# Designing a minibinder against TusB

How can a small helical protein cover a surface where oily side chains lie among charges and exposed backbone groups? It has to fit against the nonpolar parts without leaving the polar ones stranded from water. That is the problem posed by this site on TusB, a sulfurtransferase complex subunit from Paraphotobacterium marinum. Every structure and binding verdict here comes from computation, with no laboratory measurement behind it.

Target sequence: MEVLVLLHLVFNSSYKTATTLELIDFVIPNDAIIFIEDGVYNILNDSLLDKLQATTKSIYYLENDVVARGLMPKIKERALINYLDLVRLTENNSQIISW

Starting binder, 66 residues: SRVTRREIRSLFRIGRLIHEAEPDEDFEEVLSRMEEMFLSLDEDEDLEGFARFIRRELREYLEALA

Folding the sequences together gives this model.
């Protein structure tokens, strides 16, 4: 039996688009979450991240977008990925959902 | 199939993100042609194969930049 695993591409900030918070209700264990573009601002939302981290360990930030927005000081121990990592992650998951 | 049209559009959005970071006229042409191919696909076409094709093109471009 195959377990469906999702890749969540999060393009939007929860500070500008409240529907991004619905991600909490959809994510399941072993899903991957990638913050891209303005979605990298979600690094500032500790409440969101705490809930997501309770569900999955696979949470990534696109480095180019983090650097472009001056968010490197906030990264700490969080996982940064490059564009090749991003493309590779799209190959490893069953379905992609965008936020 | 396991791949939807929405997933294909997400791959194109990734391709456009890459192009904005590393602009190239030849890559722009590749993206545009794949987008045109996508618009002409019938509903029962092999979307998994098309997704693999898009990902391969993105990967090849990124590796050429290295």
């Amino acid at each position: 039996m195959e377990v469906l695993v999702l890749l969540h591409l999060v393009f939007n900030s929860s500070y500008k688009t409240a529907t991004t918070l619905e991600l909490i209700d959809f994510v399941i264990p072993n899903d991957a979450i990638i913050f891209i573009e303005d979605g990298v601002y979600n690094i500032l939302n500790d409440s969101l991240l705490d809930k997501l981290q309770a569900t999955t360990k696979s949470i990534y930030y696109l480095e180019n977008d983090v650097v472009a927005r001056g968010l490197m000081p906030k990264i700490k121990e969080r996982a940064l990925i490059n564009y090749l990592d991003l493309v590779r992650l799209t190959e490893n998951n069953s379905q992609i959902i965008s936020w | 199939s396991r791949v939807t049209r929405r997933e294909i559009r997400s791959l194109f959005r990734i391709g456009r993100l890459i192009h904005e970071a590393e602009p190239d006229e030849d890559f722009e042409e590749v993206l545009s042609r794949m987008e045109e191919m996508f618009l002409s696909l019938d509903e029962d076409e092999d979307l998994e194969g098309f997704a693999r094709f898009i990902r391969r093109e993105l990967r090849e471009y990124l590796e050429a930049l290295a």

The binder meets the target through its first and third helices. Each variant is built from the incumbent, the best design so far, and compared with it. All substitutions are in the binder.

## 1. What does S10N do to the first helix's grip?

Binder S10 hydrogen-bonds to S98, on a target strand. With asparagine in its place, the variant is expected to be a weaker binder. It has no reliable modelled pose, so its new contacts are unknown. Asparagine can also hydrogen-bond, but may be too bulky for the space serine occupies.

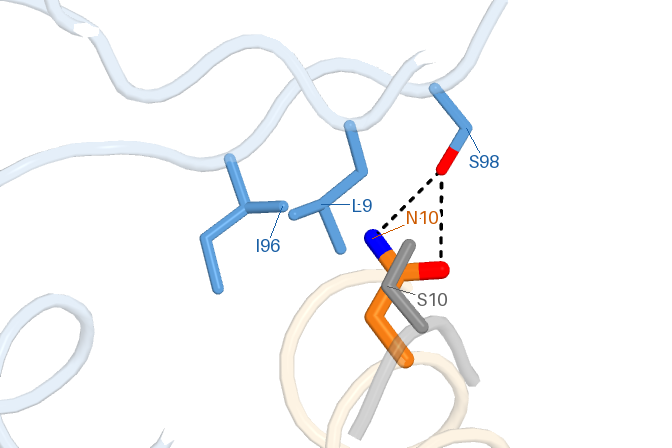
S10N is shown near target L9, I96 and S98, with the old side chain gray, the new one orange and target residues blue. These views use one predicted model apiece and draw its polar contacts as dashes; a bond that most other predictions lack is treated as absent in the text.

## 2. Does A66Q matter at the end of the chain?

A66, the binder's last residue, has no consistent contact with the target. Expected binding stays about level with glutamine there, and the incumbent remains. Q66 only grazes target L84, probably too lightly to count.

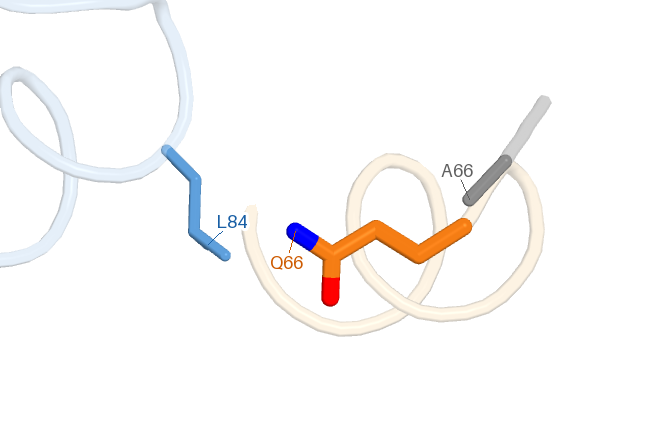
A66Q is shown beside target L84.

## 3. What happens when E63Q removes a charge?

E63, on the binder's third helix, rests against target L84. The variant is expected to bind about as well as the incumbent and is not kept. Q63 has no lasting contact with the target, which suggests that neither this charge nor this bit of packing contributes much.

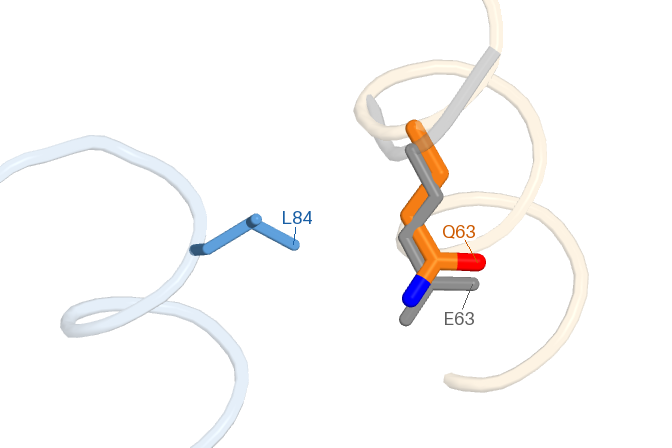
E63Q is shown with target L84.

## 4. How do E7F, S10N, A21M and L62I fare together?

Binder E7 lies against target Q95 and I96 and hydrogen-bonds to the I96 backbone, while S10 bonds to target S98. Binder A21 and L62 both touch target Y83, and L62 also meets target L84. This variant is expected to be a much weaker binder, and no dependable pose emerges. S10N was already unfavorable alone, and phenylalanine cannot supply a side-chain hydrogen bond, but the blame cannot be divided among the four.

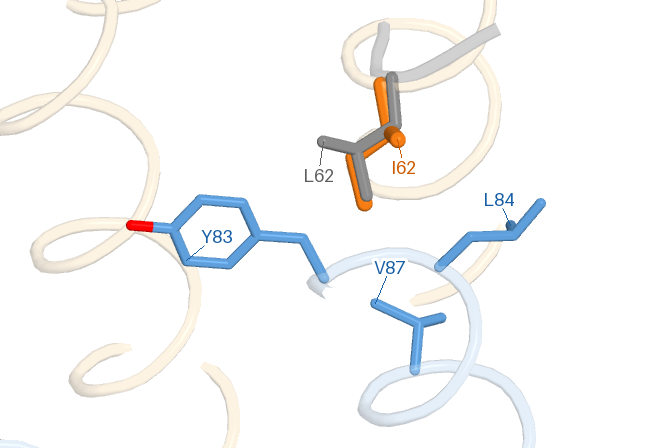
L62I is shown among target Y83, L84 and V87.

## 5. What comes of swapping isomers with L17I?

L17, on the binder's first helix, packs against target E37 and Y83. Isoleucine gives what is expected to be a stronger binder, which becomes the incumbent. I17 keeps the contact with E37 and now meets target F11 instead of Y83. Isoleucine branches closer to the backbone than leucine, which may present the same nonpolar bulk more snugly to the F11 ring.

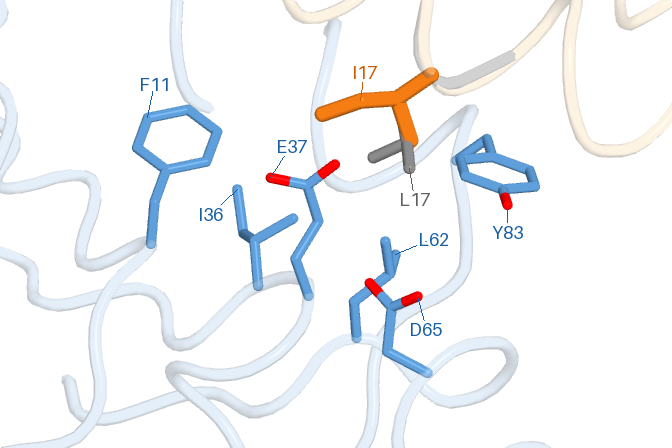
L17I is shown with target residues including F11, E37 and Y83.

## 6. Where do R2P, E7S, R13Y and L58I lead?

Binder R2, in a loop, has no regular target partner, while E7 holds the target's Q95 and I96. Binder R13 lies on target F11 and forms a salt bridge with target E37, and binder L58 packs against target V87. A far weaker binder is expected, with no trustworthy pose. Removing the salt bridge and shortening the side chain at position 7 could each hurt, though neither is tested separately here.

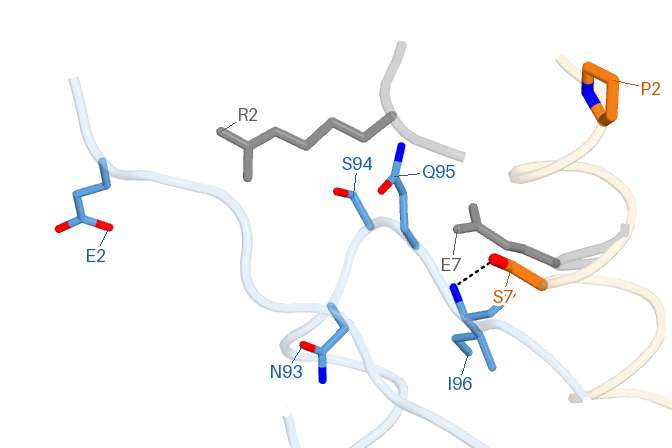
E7S and R2P are shown near target E2, N93, S94, Q95 and I96.

## 7. What is the effect of L11Q, I14V, R59M and L62I?

Binder L11 covers target T90 and I96, and binder I14 meets target L9 and L86. On the third helix, R59 touches target L84 and pairs with target E91, while L62 rests on target Y83 and L84. The combination is expected to be a much weaker binder and cannot be placed with confidence. It makes one nonpolar contact residue polar, shrinks another and removes a charge pair, any of which might contribute.

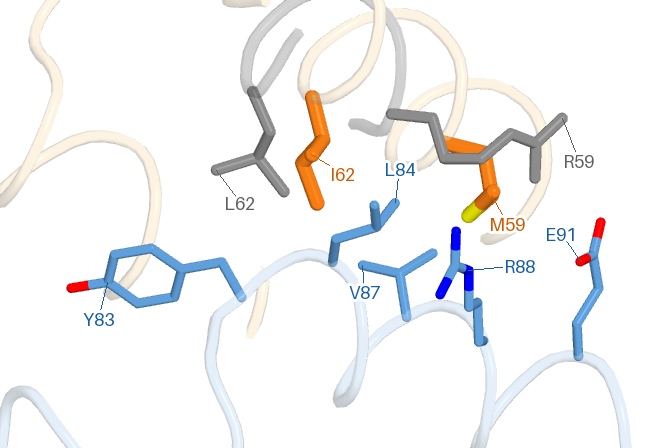
L62I and R59M are shown with target Y83, L84, V87, R88 and E91.

## 8. How does the interface respond to L11W, I18T, A21Q and R59N?

Binder L11 sits on target T90 and I96, binder I18 and A21 lie against target Y83, and binder R59 contacts target L84 and E91. Predicted binding falls sharply, and the pose is uncertain. Tryptophan may crowd position 11, the polar replacements may suit the Y83 ring poorly, and asparagine cannot form a salt bridge. This variant does not separate those possibilities.

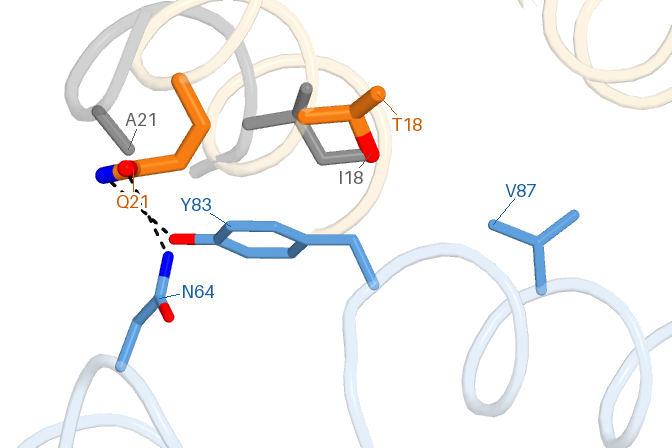
A21Q and I18T are shown near target N64, Y83 and V87.

## 9. What follows from I17R, A21T, R55E and L58S?

Binder I17 touches target F11 and E37, A21 touches target Y83, and L58 touches target V87. Binder R55 lies along target V87, T90 and E91, hydrogen-bonding to both the side chain and backbone of T90. The result is expected to be a far weaker binder, without a credible pose. Three nonpolar side chains become polar or charged, and E55 could repel target E91, so several causes are plausible.

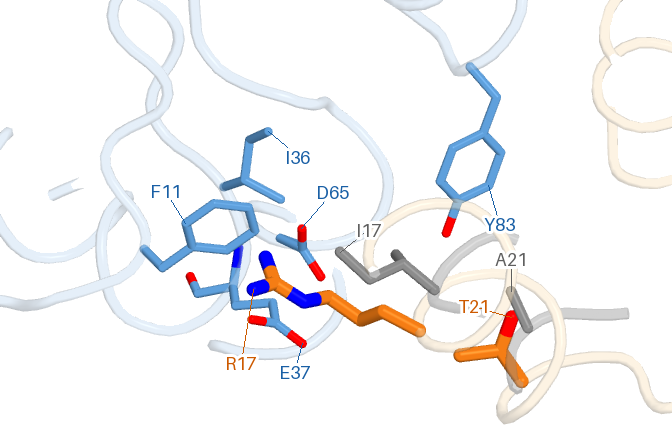
I17R and A21T, with the variant laid onto the earlier design's pose, are shown near target F11, I36, E37, D65 and Y83.

## 10. What difference does one carbon make in E7D?

Binder E7 packs against target Q95 and I96 and hydrogen-bonds to the I96 backbone. The aspartate variant is expected to be a stronger binder and takes over as incumbent. D7 gives up the packing but keeps the hydrogen bond. A shorter side chain has less freedom to lose on binding, so it may make that bond at a lower cost.

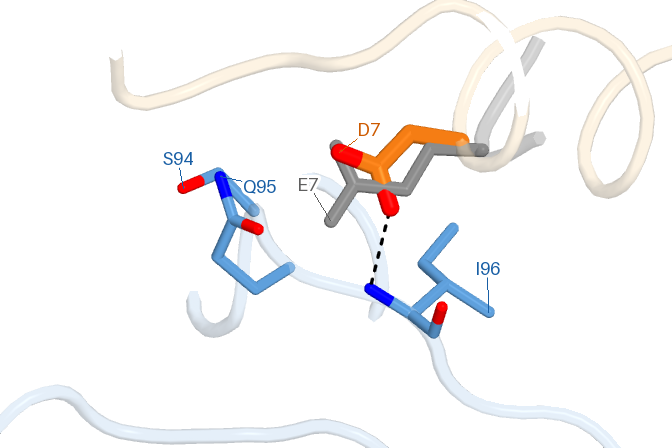
E7D is shown beside target S94, Q95 and I96.

## 11. How does a ring behave in R55Y?

In this incumbent, binder R55 stretches across target V87, T90 and E91. Tyrosine is expected to make a much weaker binder. Y55 hydrogen-bonds to the T90 backbone and packs against T90 and E91, but the V87 contact is gone, and binder L11 loses its contact with target T90. The rigid ring may intrude on neighboring packing, at a cost its hydrogen bond does not repay.

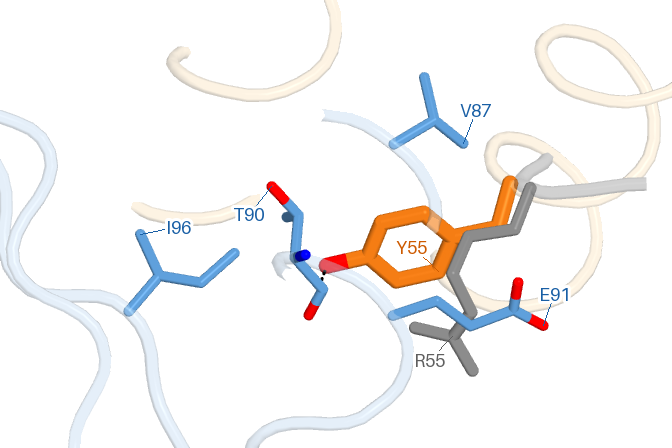
R55Y is shown with target V87, T90, E91 and I96.

## 12. What do L11F, I14M, R55Q and R59K add up to?

Binder L11 touches target T90, and I14 touches target L9 and L86. Binder R55 spans target V87, T90 and E91, while R59 meets target L84 and pairs with E91. The expectation is a far weaker binder, for which no convincing pose is found. Although positions 11 and 14 stay nonpolar and position 59 stays positive, their shapes change. Shape may therefore matter, but no single substitution can be held responsible.

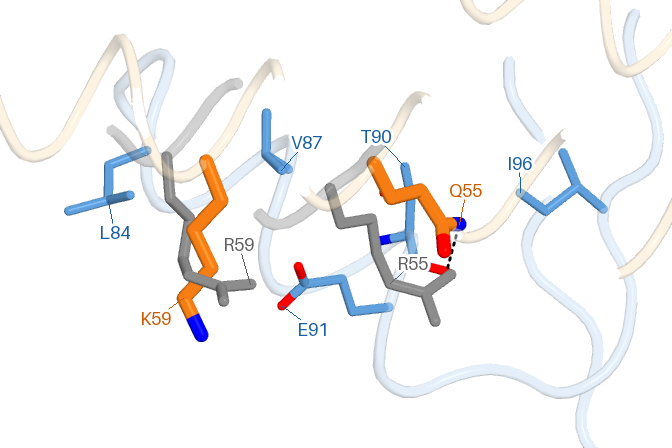
R55Q and R59K are shown near target L84, V87, T90, E91 and I96.

## 13. What does I14V do on its own?

Binder I14 reaches L9 on a target strand and L86 on a target helix. With valine, one carbon smaller, the design is expected to be a much weaker binder and has no reliable pose. The likely reason is that isoleucine fills the space between those leucines and valine falls short. This substitution could by itself account for the decline in variant 7.

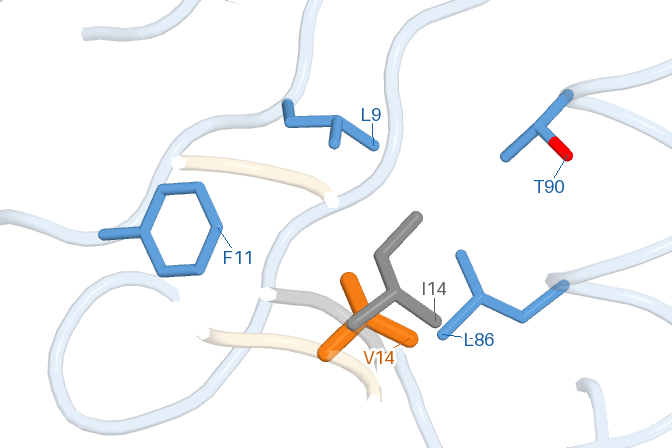
I14V is shown among target L9, F11, L86 and T90.

## 14. And what does R55Q do on its own?

Binder R55 still packs along target V87, T90 and E91. This time a stronger binder is expected, and the variant becomes the incumbent. Q55 hydrogen-bonds to both the backbone and side chain of T90 while resting against E91. Arginine made similar bonds in an earlier incumbent and tyrosine made one, so the advantage may lie in making them with a more compact side chain. The decline in variant 12 thus probably came from its other substitutions or from the combination.

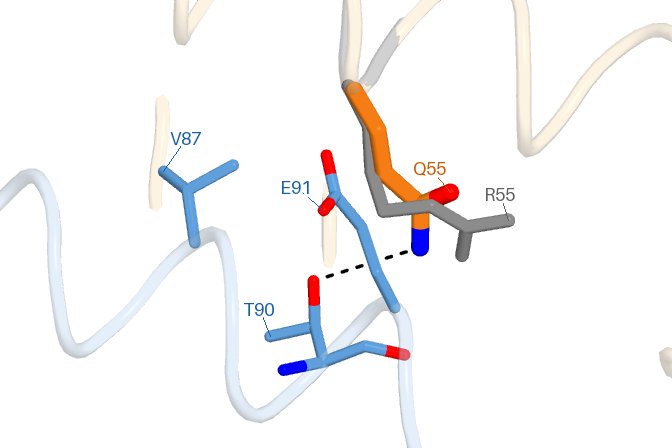
R55Q is shown with target V87, T90 and E91.

## 15. How do R6F, S10Y, Q55K and R59A play out?

Binder R6 has no settled target contact, S10 now packs against target I96, and Q55 bonds to target T90 and touches E91. Binder R59 lies on target L84 and pairs with E91, but is also near the like charge of target R88. The variant is expected to be a far weaker binder, and its pose is unresolved. Any relief from repulsion may be outweighed by losing the salt bridge and the Q55 amide, or by crowding at position 10.

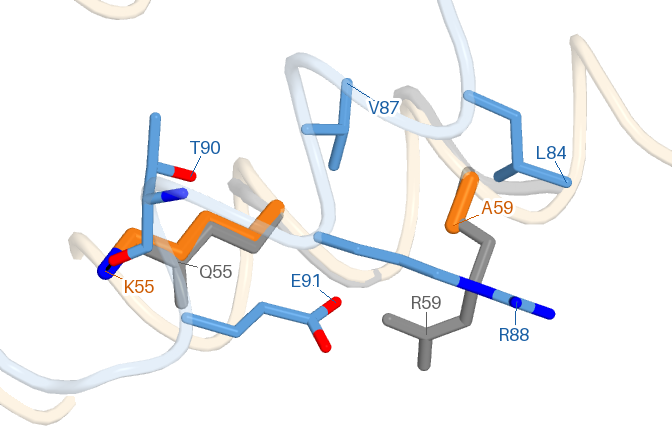
Q55K and R59A are shown near target L84, V87, R88, T90 and E91.

## 16. What does E22H change in the loop?

E22, just past the binder's first helix, makes no sustained contact with the target. Histidine there is expected to give a weaker binder, so the incumbent stands. H22 does pack against target Y83, which shows that an added contact need not help. The contacts do not explain the loss.

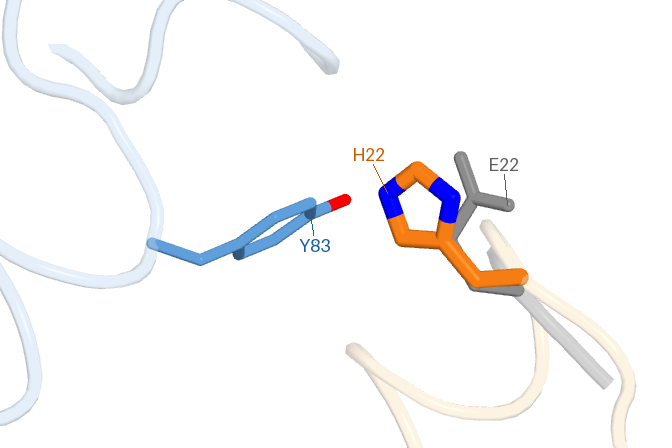
E22H is shown beside target Y83.

## 17. What is the result of R6E, F12L, H19L and A66Q?

Binder R6, F12 and H19 are on the first helix and A66 ends the chain, and none touches the target consistently. Together the substitutions are expected to yield a stronger binder, the new incumbent. Only Q66 reaches the target, brushing L84, and that substitution made little difference alone in variant 2. The contacts leave the gain unexplained. An effect on the binder's own fold or overall charge is possible, but no one substitution can be credited.

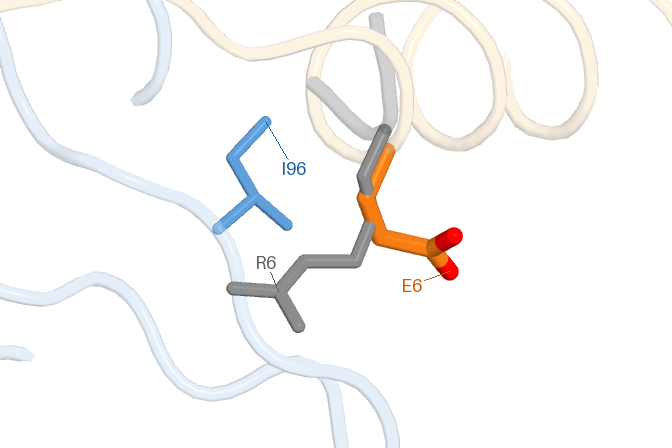
R6E is shown with target I96.

## What the predictions favor at this site

The best design overall is variant 17, which carries L17I, E7D and R55Q along with R6E, F12L, H19L and A66Q. It is expected to be a much stronger binder than the starting design, and its interface is modelled with confidence.

Final sequence: SRVTREDIRSLLRIGRIILEAEPDEDFEEVLSRMEEMFLSLDEDEDLEGFARFIQRELREYLEALQ

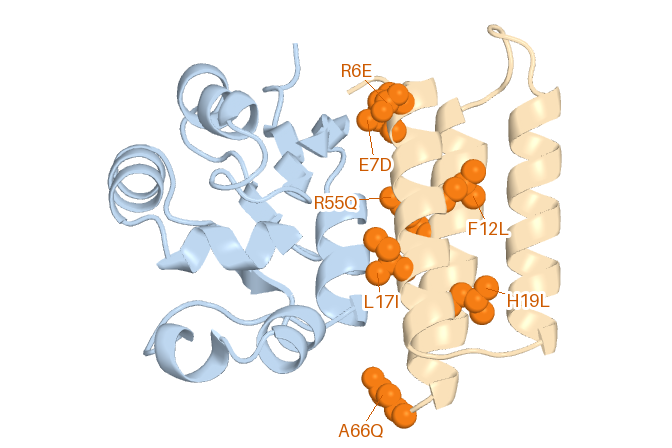
The final complex is shown with the target pale blue, the binder pale orange and the side chains that differ from the start as orange spheres.

The predictions favor closely fitted nonpolar side chains on the first helix: isoleucine at binder position 14 against target L9 and L86, and isoleucine at 17 against target F11, E37 and Y83. Binder L11 covers target T90 and I96, binder I18, A21 and L62 surround target Y83, and binder L58 meets target V87. Those five were changed only in combinations, so their individual needs are less certain.

For the polar contacts, the predictions favor compact side chains: aspartate at binder position 7 for the target I96 backbone, glutamine at 55 for target T90, and serine over asparagine at 10. The final model also keeps the salt bridge from binder R59 to target E91, although its worth is never isolated.

The substitutions to avoid, on these predictions, are valine at 14, tyrosine at 55, asparagine at 10 and histidine at 22. Every variant that changes several contact residues at once also fares badly, while three of the four gains come from replacing a single contact residue with one of similar or smaller size.